Designing a minibinder against a PIN domain protein

The target is a PIN domain protein with this sequence: MNKTKQRAYIDTSVTGGCEDEEFRSWSIQLFEEFRQGLKTAVVSNLTRREIEGAPESVKNILLSIPLTNIENVFLTEEAESLAQNYIDDRAVGARHITDAQHIAIASVERVDVLVSWNFRHIVNIDRIHAFNSVNLKLGYHMLEIRSPREVIHEKEV

The starting minibinder has this sequence: MRLKDMTAEQLLQKLVRFAKDPKVTAKEVTDTLHAFAKKINKFDADDLKAFVKANGDALKAVAEAGRKKFKKLGVDPDLLAPVEDLLRRQ

Modelled complex:
Amino acid sequence: MNKTKQRAYIDTSVTGGCEDEEFRSWSIQLFEEFRQGLKTAVVSNLTRREIEGAPESVKNILLSIPLTNIENVFLTEEAESLAQNYIDDRAVGARHITDAQHIAIASVERVDVLVSWNFRHIVNIDRIHAFNSVNLKLGYHMLEIRSPREVIHEKEV
Amino acid sequence: MRLKDMTAEQLLQKLVRFAKDPKVTAKEVTDTLHAFAKKINKFDADDLKAFVKANGDALKAVAEAGRKKFKKLGVDPDLLAPVEDLLRRQ
Repeated sequence: MNKTKQRAYIDTSVTGGCEDEEFRSWSIQLFEEFRQGLKTAVVSNLTRREIEGAPESVKNILLSIPLTNIENVFLTEEAESLAQNYIDDRAVGARHITDAQHIAIASVERVDVLVSWNFRHIVNIDRIHAFNSVNLKLGYHMLEIRSPREVIHEKEV
Repeated sequence: MRLKDMTAEQLLQKLVRFAKDPKVTAKEVTDTLHAFAKKINKFDADDLKAFVKANGDALKAVAEAGRKKFKKLGVDPDLLAPVEDLLRRQ
């Protein structure tokens, strides 16, 4: 029942955004929505690996999400293969394989939206079109890719 | 039996056996942890609570193996997140 909510894949930039002056308010609100169960946080081992070097305060933000509102997903062989297809079709450069891997995991896991602050390689209209061209060619669904600002709700008190 | 057809409890017990198996490979552990996560992702709050109550010792054994034997095999420690999450309790 609690797993029928919008499933939002988050990359490292979203969690780190809680401590970033520029992104703080939107990232904090998004995590509040995860905690309240308005959205399910889809968190990969790739995101967890990237957070390992972050301050304890950033790690604790992820831990604050109730287990019923989090899904653990992984960089599988299928996701690695799809990420390589993004590189081969030049949706991103090979030196940005980690960005391609986030997109691939989200696509393989059929999340409702990938949420990121990475405007250069992820939340960029030309890049989104390129990733989704590969997805459709290979039989995956179109992936919705948005910034945290675009997915949060403003609740009236 | 294929991993995808196993229950969360069956997968957990397989991981407990892997903790003691001198010949287990990193791939076998990794594939089983992936399958376990997929089962746990579908659990509601009541399922999670019942599972932890019934399987606490097995969860602890697998978590310890994840920090020691499985890590030495090259298994990504972050694959243990579903086990560690269950032990933390919600």

Every structure and binding verdict here comes from computation, not from experiment.

Round 1. Binder residue N41, in helix 2, rests against the target's E71 and hydrogen bonds to the backbone of its neighbor N72. What does N41R do?

Prediction: The substitution is expected to hurt, so the starting design remains the baseline. The model cannot place the variant with confidence. Arginine is probably too long to make the same backbone hydrogen bond.

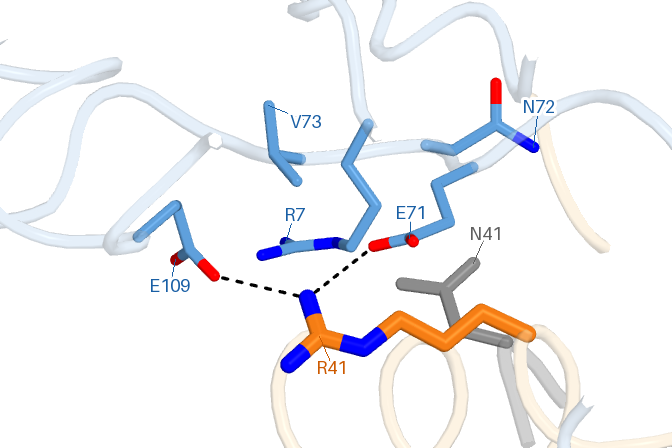
N41R near target E71, N72 and V73, with the old side chain in gray, the new one in orange and target residues in blue. Here and below, any dashes link polar atoms that lie close in one sampled model; the text follows the consensus of the predictions, so the two can differ.

Round 2. In binder helix 4, D85 forms a salt bridge with target R48 and touches target L67. How does D85F fare?

Prediction: This variant is less likely to bind, by the model, and has no reliable bound structure. Phenylalanine could suit a nearby leucine, but it gives up the charge that pairs with R48, which may matter more.

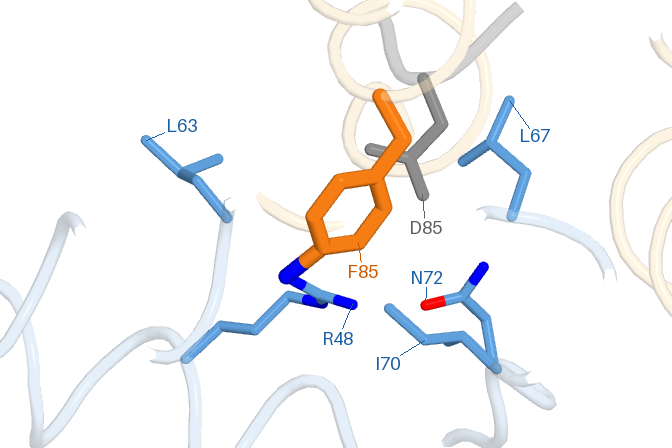
D85F beside target R48, L67 and N72.

Round 3. The small A37 in binder helix 2 sits against target F74. What happens with A37Y?

Prediction: The two designs are about level by the score, and the baseline keeps alanine. The variant's placement is uncertain, so there is no telling whether the two aromatic rings would meet.

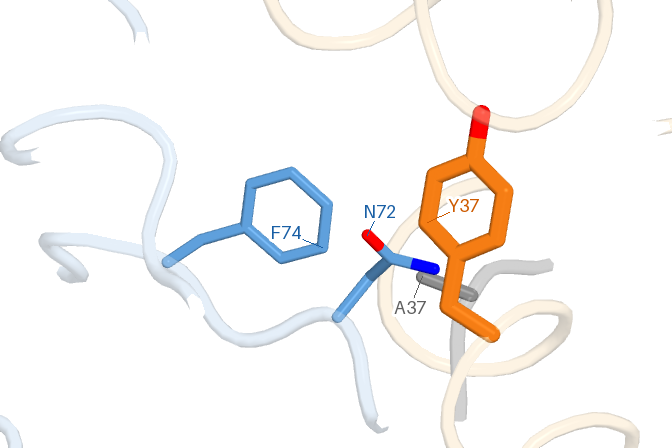
A37Y beside target N72 and F74.

Round 4. L48, in binder helix 3, makes a hydrophobic contact with L67 in a target loop. What is the effect of L48T?

Prediction: It is predicted to weaken binding. No dependable complex emerges, but threonine is shorter and more polar than leucine and probably covers L67 less well.

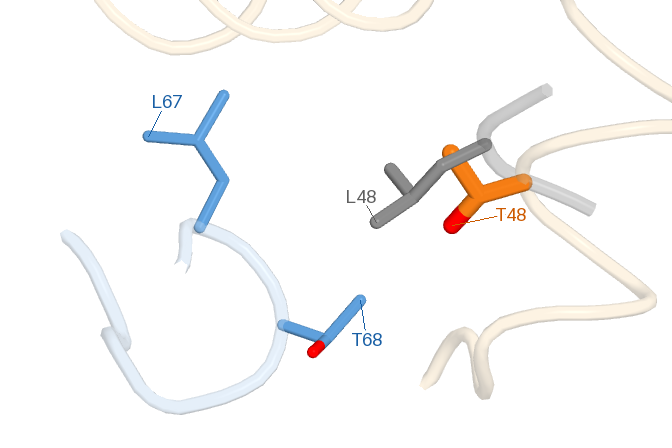
L48T beside target L67 and T68.

Round 5. Binder N41 lies along a target strand, touching E71 and bonding to the N72 backbone. How does N41S compare?

Prediction: Serine is inferior by the score, and its contacts cannot be assigned with confidence. It can form hydrogen bonds, but may be too short to reach the strand as asparagine does.

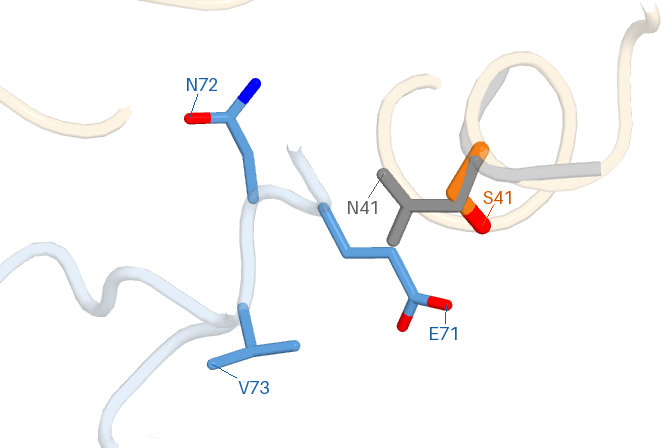
N41S laid onto the earlier design's pose, beside target E71, N72 and V73.

Round 6. What if D85H puts histidine in place of the binder aspartate that meets target R48 and L67?

Prediction: Binding is expected to weaken, and the model settles on no clear arrangement. Histidine is polar but carries no negative charge, so loss of the salt bridge is again a likely cause.

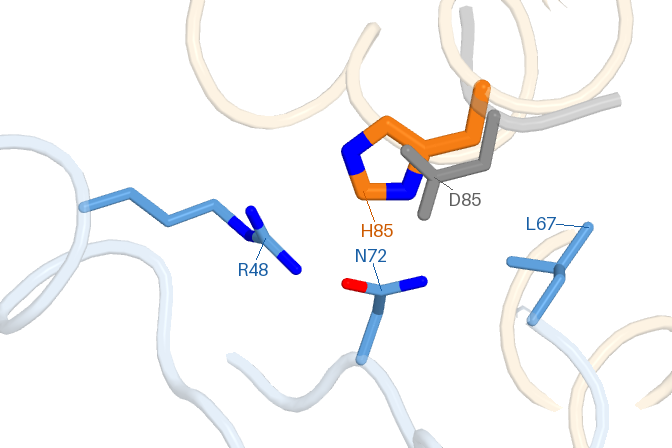
D85H with target R48, L67 and N72.

Round 7. D21 sits in a binder loop and makes no consistent contact with the target. What does D21E change?

Prediction: The design is more likely to bind, by the model, and D21E enters the baseline. Glutamate keeps the charge and adds one methylene group. It has no steady partner on the target either, so the contacts do not explain the gain.

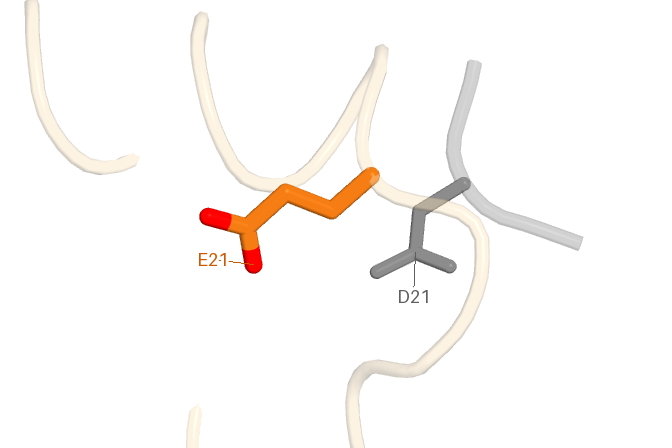
D21E, with no target residue close enough to draw.

Round 8. In this baseline, binder D85 hydrogen bonds to target N72 as well as pairing with R48 and touching L67. Where does D85T land?

Prediction: It is far inferior by the score, with no trustworthy pose. Aromatic, polar and small replacements have now all fallen short, which suggests that the missing carboxylate is their common problem.

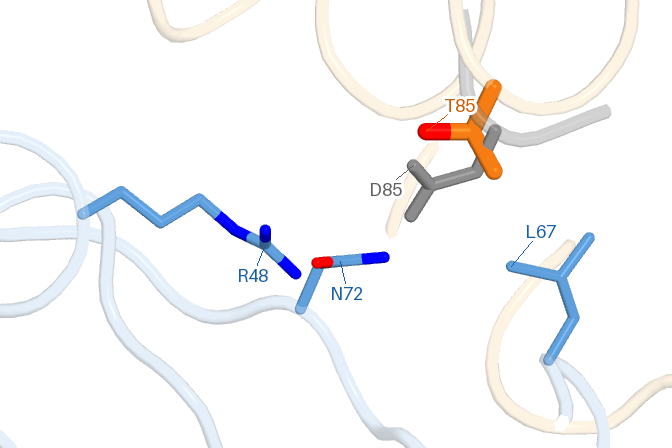
D85T near target R48, L67 and N72.

Round 9. Binder N41 still contacts target E71 and the backbone of N72. What follows from N41H?

Prediction: The substitution is expected to hurt badly, and the binder's position becomes uncertain. Histidine can donate and accept hydrogen bonds, but its ring probably presents those groups in a geometry that suits this strand poorly.

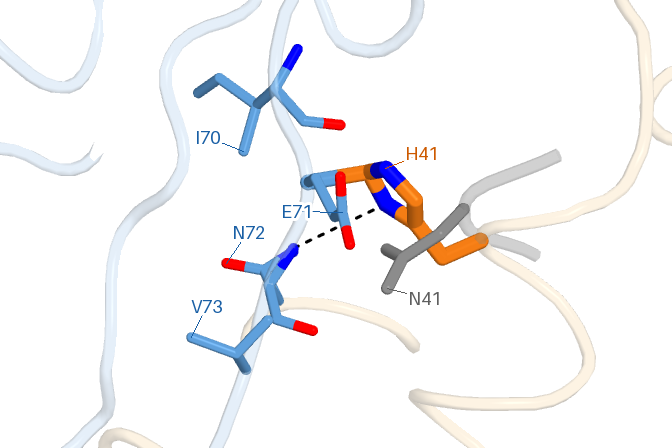
N41H beside target I70, E71, N72 and V73.

Round 10. L86, in binder helix 4, leans on target L67. How does L86Y do?

Prediction: Weaker binding is predicted, and leucine stays. Tyrosine still reaches L67, but other contacts shift. Binder D78 trades target N45 for a salt bridge with R49, and binder L79 picks up N45. Meanwhile binder L48 loses target T68, and binder A81 loses target R48. The larger ring may nudge the binder into a poorer overall fit.

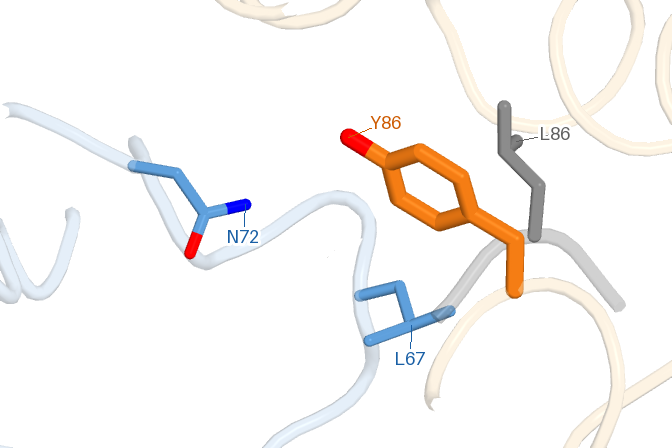
L86Y beside target L67 and N72.

Round 11. Binder L48 lies against both L67 and T68 of the target in the baseline. What does L48R bring?

Prediction: By the model, this variant is much less likely to bind, and it cannot be placed reliably. A long, charged side chain is probably a poor partner for L67. Together with L48T, this points to a need for hydrophobic character here.

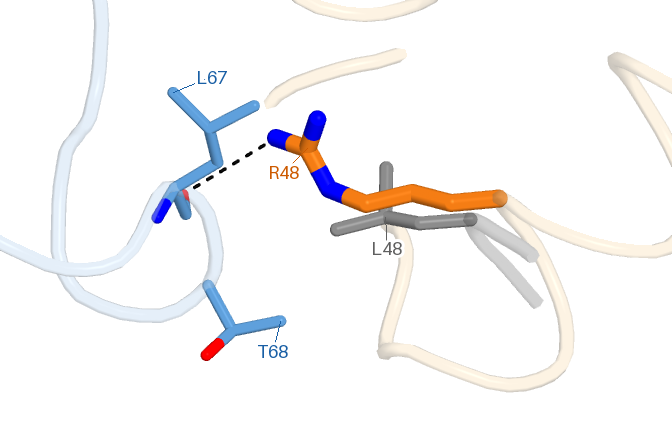
L48R with target L67 and T68.

Round 12. R89, in binder helix 4, hydrogen bonds to the target backbone at L63 and I65 and also touches L67. What is the result of R89Q?

Prediction: The substitution is predicted to strengthen binding and joins D21E in the baseline. Glutamine keeps the L67 contact without the backbone hydrogen bonds. Those bonds seem dispensable, though the contacts do not show why the shorter, neutral residue is preferred.

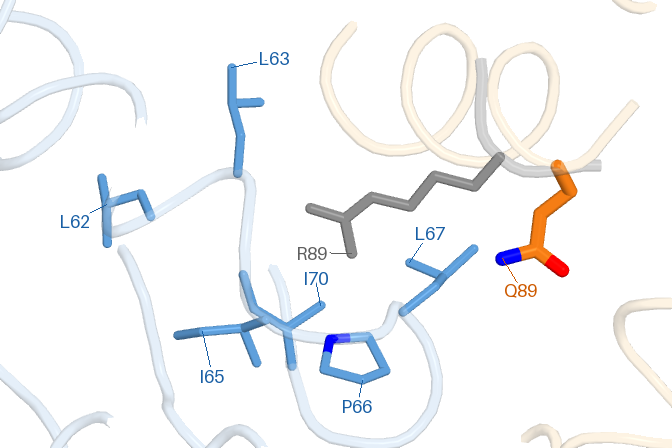
R89Q near target L63, I65 and L67.

Round 13. Next door in binder helix 4, R88 only grazes target L63. How does the charge reversal R88E play out?

Prediction: It is expected to weaken binding sharply, and no convincing complex is found. So slight a contact cannot account for that. Altered electrostatics, within the binder or toward the target, are one possibility.

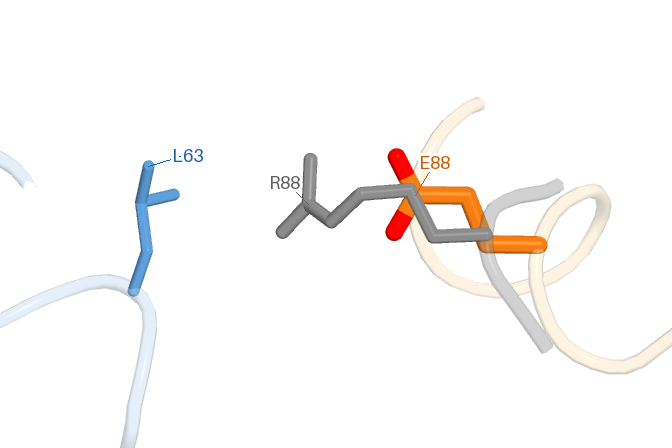
R88E beside target L63.

Round 14. What happens when L48I swaps the binder leucine facing target L67 and T68 for its isomer?

Prediction: Isoleucine is superior by the score, making the baseline D21E/L48I/R89Q. It holds on to L67 but no longer touches T68. Unlike threonine and arginine it is fully hydrophobic, and its branching may fit L67 better than leucine's does.

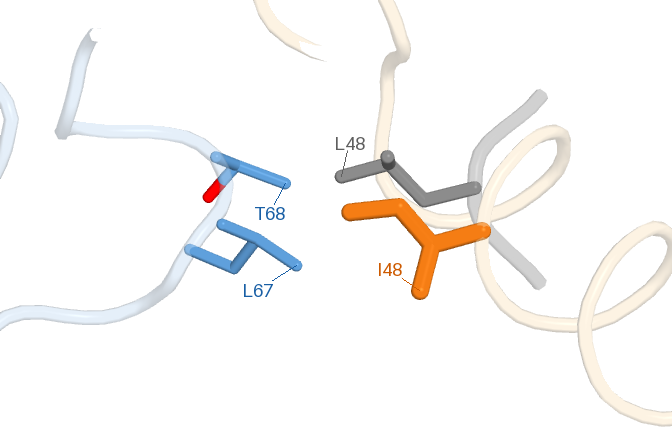
L48I near target L67 and T68.

Round 15. D44, in a binder loop, brushes against target T68. What does D44S do?

Prediction: Expected binding is essentially unchanged, and the baseline keeps aspartate. Serine makes the same glancing contact, which suggests that the charge here contributes little.

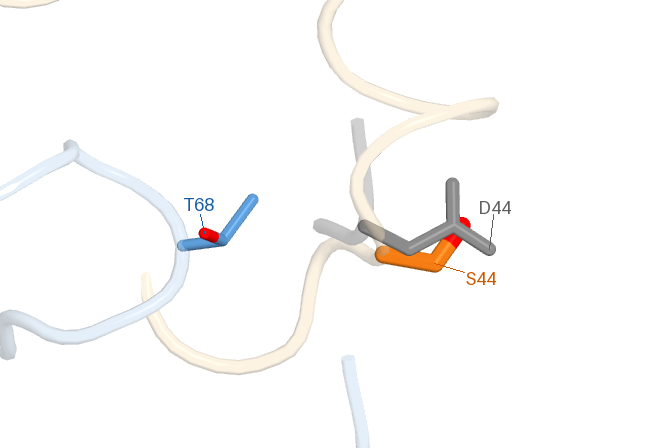
D44S beside target T68.

Round 16. In the same binder loop, F43 has only marginal contact with target T68. How does F43I fare?

Prediction: The model finds the variant far less likely to bind. Isoleucine has no steady target contact. Elsewhere, binder A45 meets target T68, binder P82 loses target F74, and binder D78 comes close to the like-charged target E52. Phenylalanine may support the binder's own structure, so that replacing it disturbs distant parts of the interface.

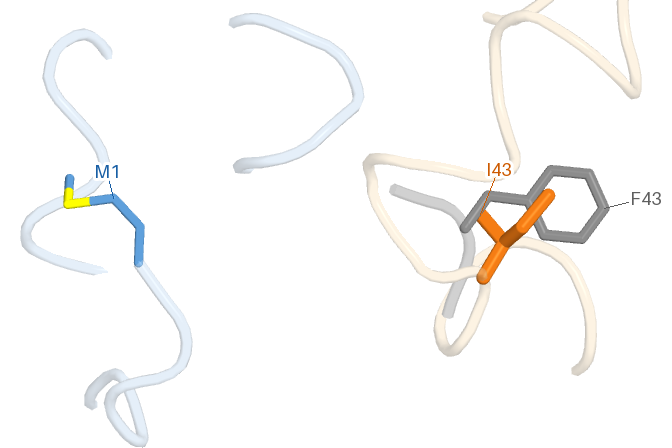
F43I with target M1.

Round 17. D78, in binder helix 4, touches just N45 of the target in the baseline. What comes of D78Y?

Prediction: It is predicted to strengthen binding greatly and is carried forward. Tyrosine lies across the target's helical residues N45, R48, R49 and E52, and hydrogen bonds to E52. The ring probably gains from covering the carbon-rich stems of these side chains, while its hydroxyl suits their polar surroundings. The change also removes a negative charge that sat near E52 in some earlier structures.

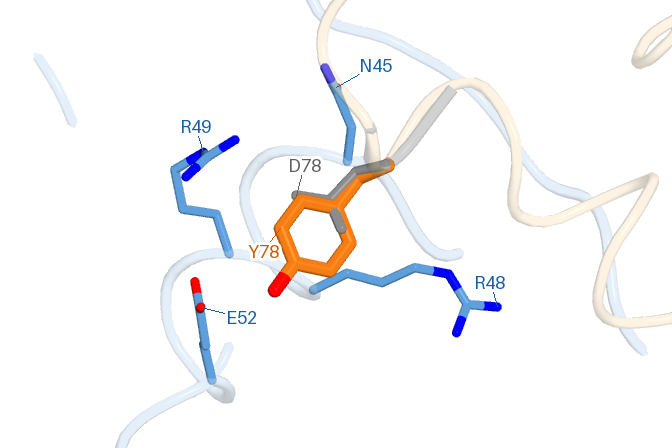
D78Y beside target N45, R48, R49 and E52.

Round 18. Binder N41 retains its contact with target E71 and its hydrogen bond to the N72 backbone. What about N41T?

Prediction: Threonine is far inferior by the score. It still touches E71, but the backbone hydrogen bond is gone. That supports the idea that this bond is what sets asparagine apart from arginine, serine and histidine too.

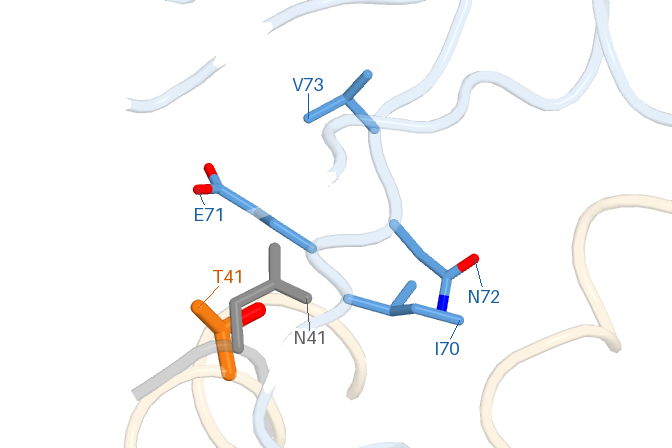
N41T near target I70, E71, N72 and V73.

The best design of the series is D21E/L48I/D78Y/R89Q. By the model it is far more likely to bind than the starting design, and its interface is predicted with confidence.

Its sequence is: MRLKDMTAEQLLQKLVRFAKEPKVTAKEVTDTLHAFAKKINKFDADDIKAFVKANGDALKAVAEAGRKKFKKLGVDPYLLAPVEDLLRQQ

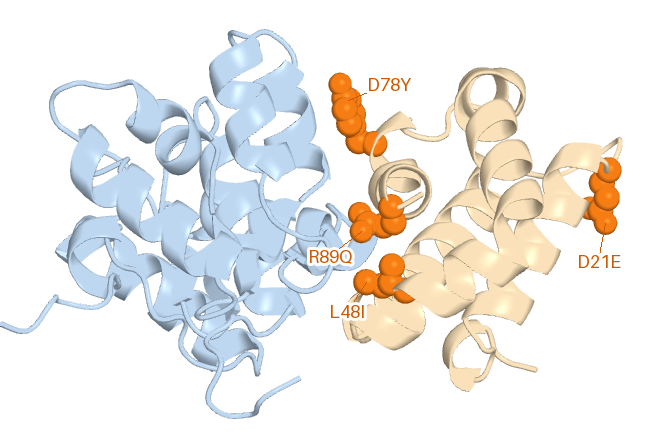
The whole final complex, with the target in pale blue, the binder in pale orange and the side chains of D21E/L48I/D78Y/R89Q as orange spheres.

What does this target want from a binder? The predictions favor three well-matched side chains with polar groups. Tyrosine at binder position 78 spans target N45, R48, R49 and E52. Aspartate at 85 pairs with target R48 and hydrogen bonds to N72. Asparagine at 41 reaches the target backbone at N72. Binder D76 adds a hydrogen bond to target N45 and a salt bridge with R49, although no substitution tests its importance.

Two hydrophobic target residues anchor much of the remaining modelled interface. Target L67 is surrounded by binder I48, D85, L86 and Q89, and the predictions prefer isoleucine at 48, leucine over tyrosine at 86 and glutamine over arginine at 89. Target F74 is covered by binder H34, A37, L79 and P82, with no expected benefit from tyrosine at 37. Away from the interface, glutamate is favored at binder position 21 for reasons that remain unclear.

The predictions argue against replacing the binder's N41, removing the negative charge at 85, or putting a polar or charged residue at 48. They also favor keeping binder F43 and R88: both make little contact with the target, yet F43I and R88E are each expected to hurt a great deal.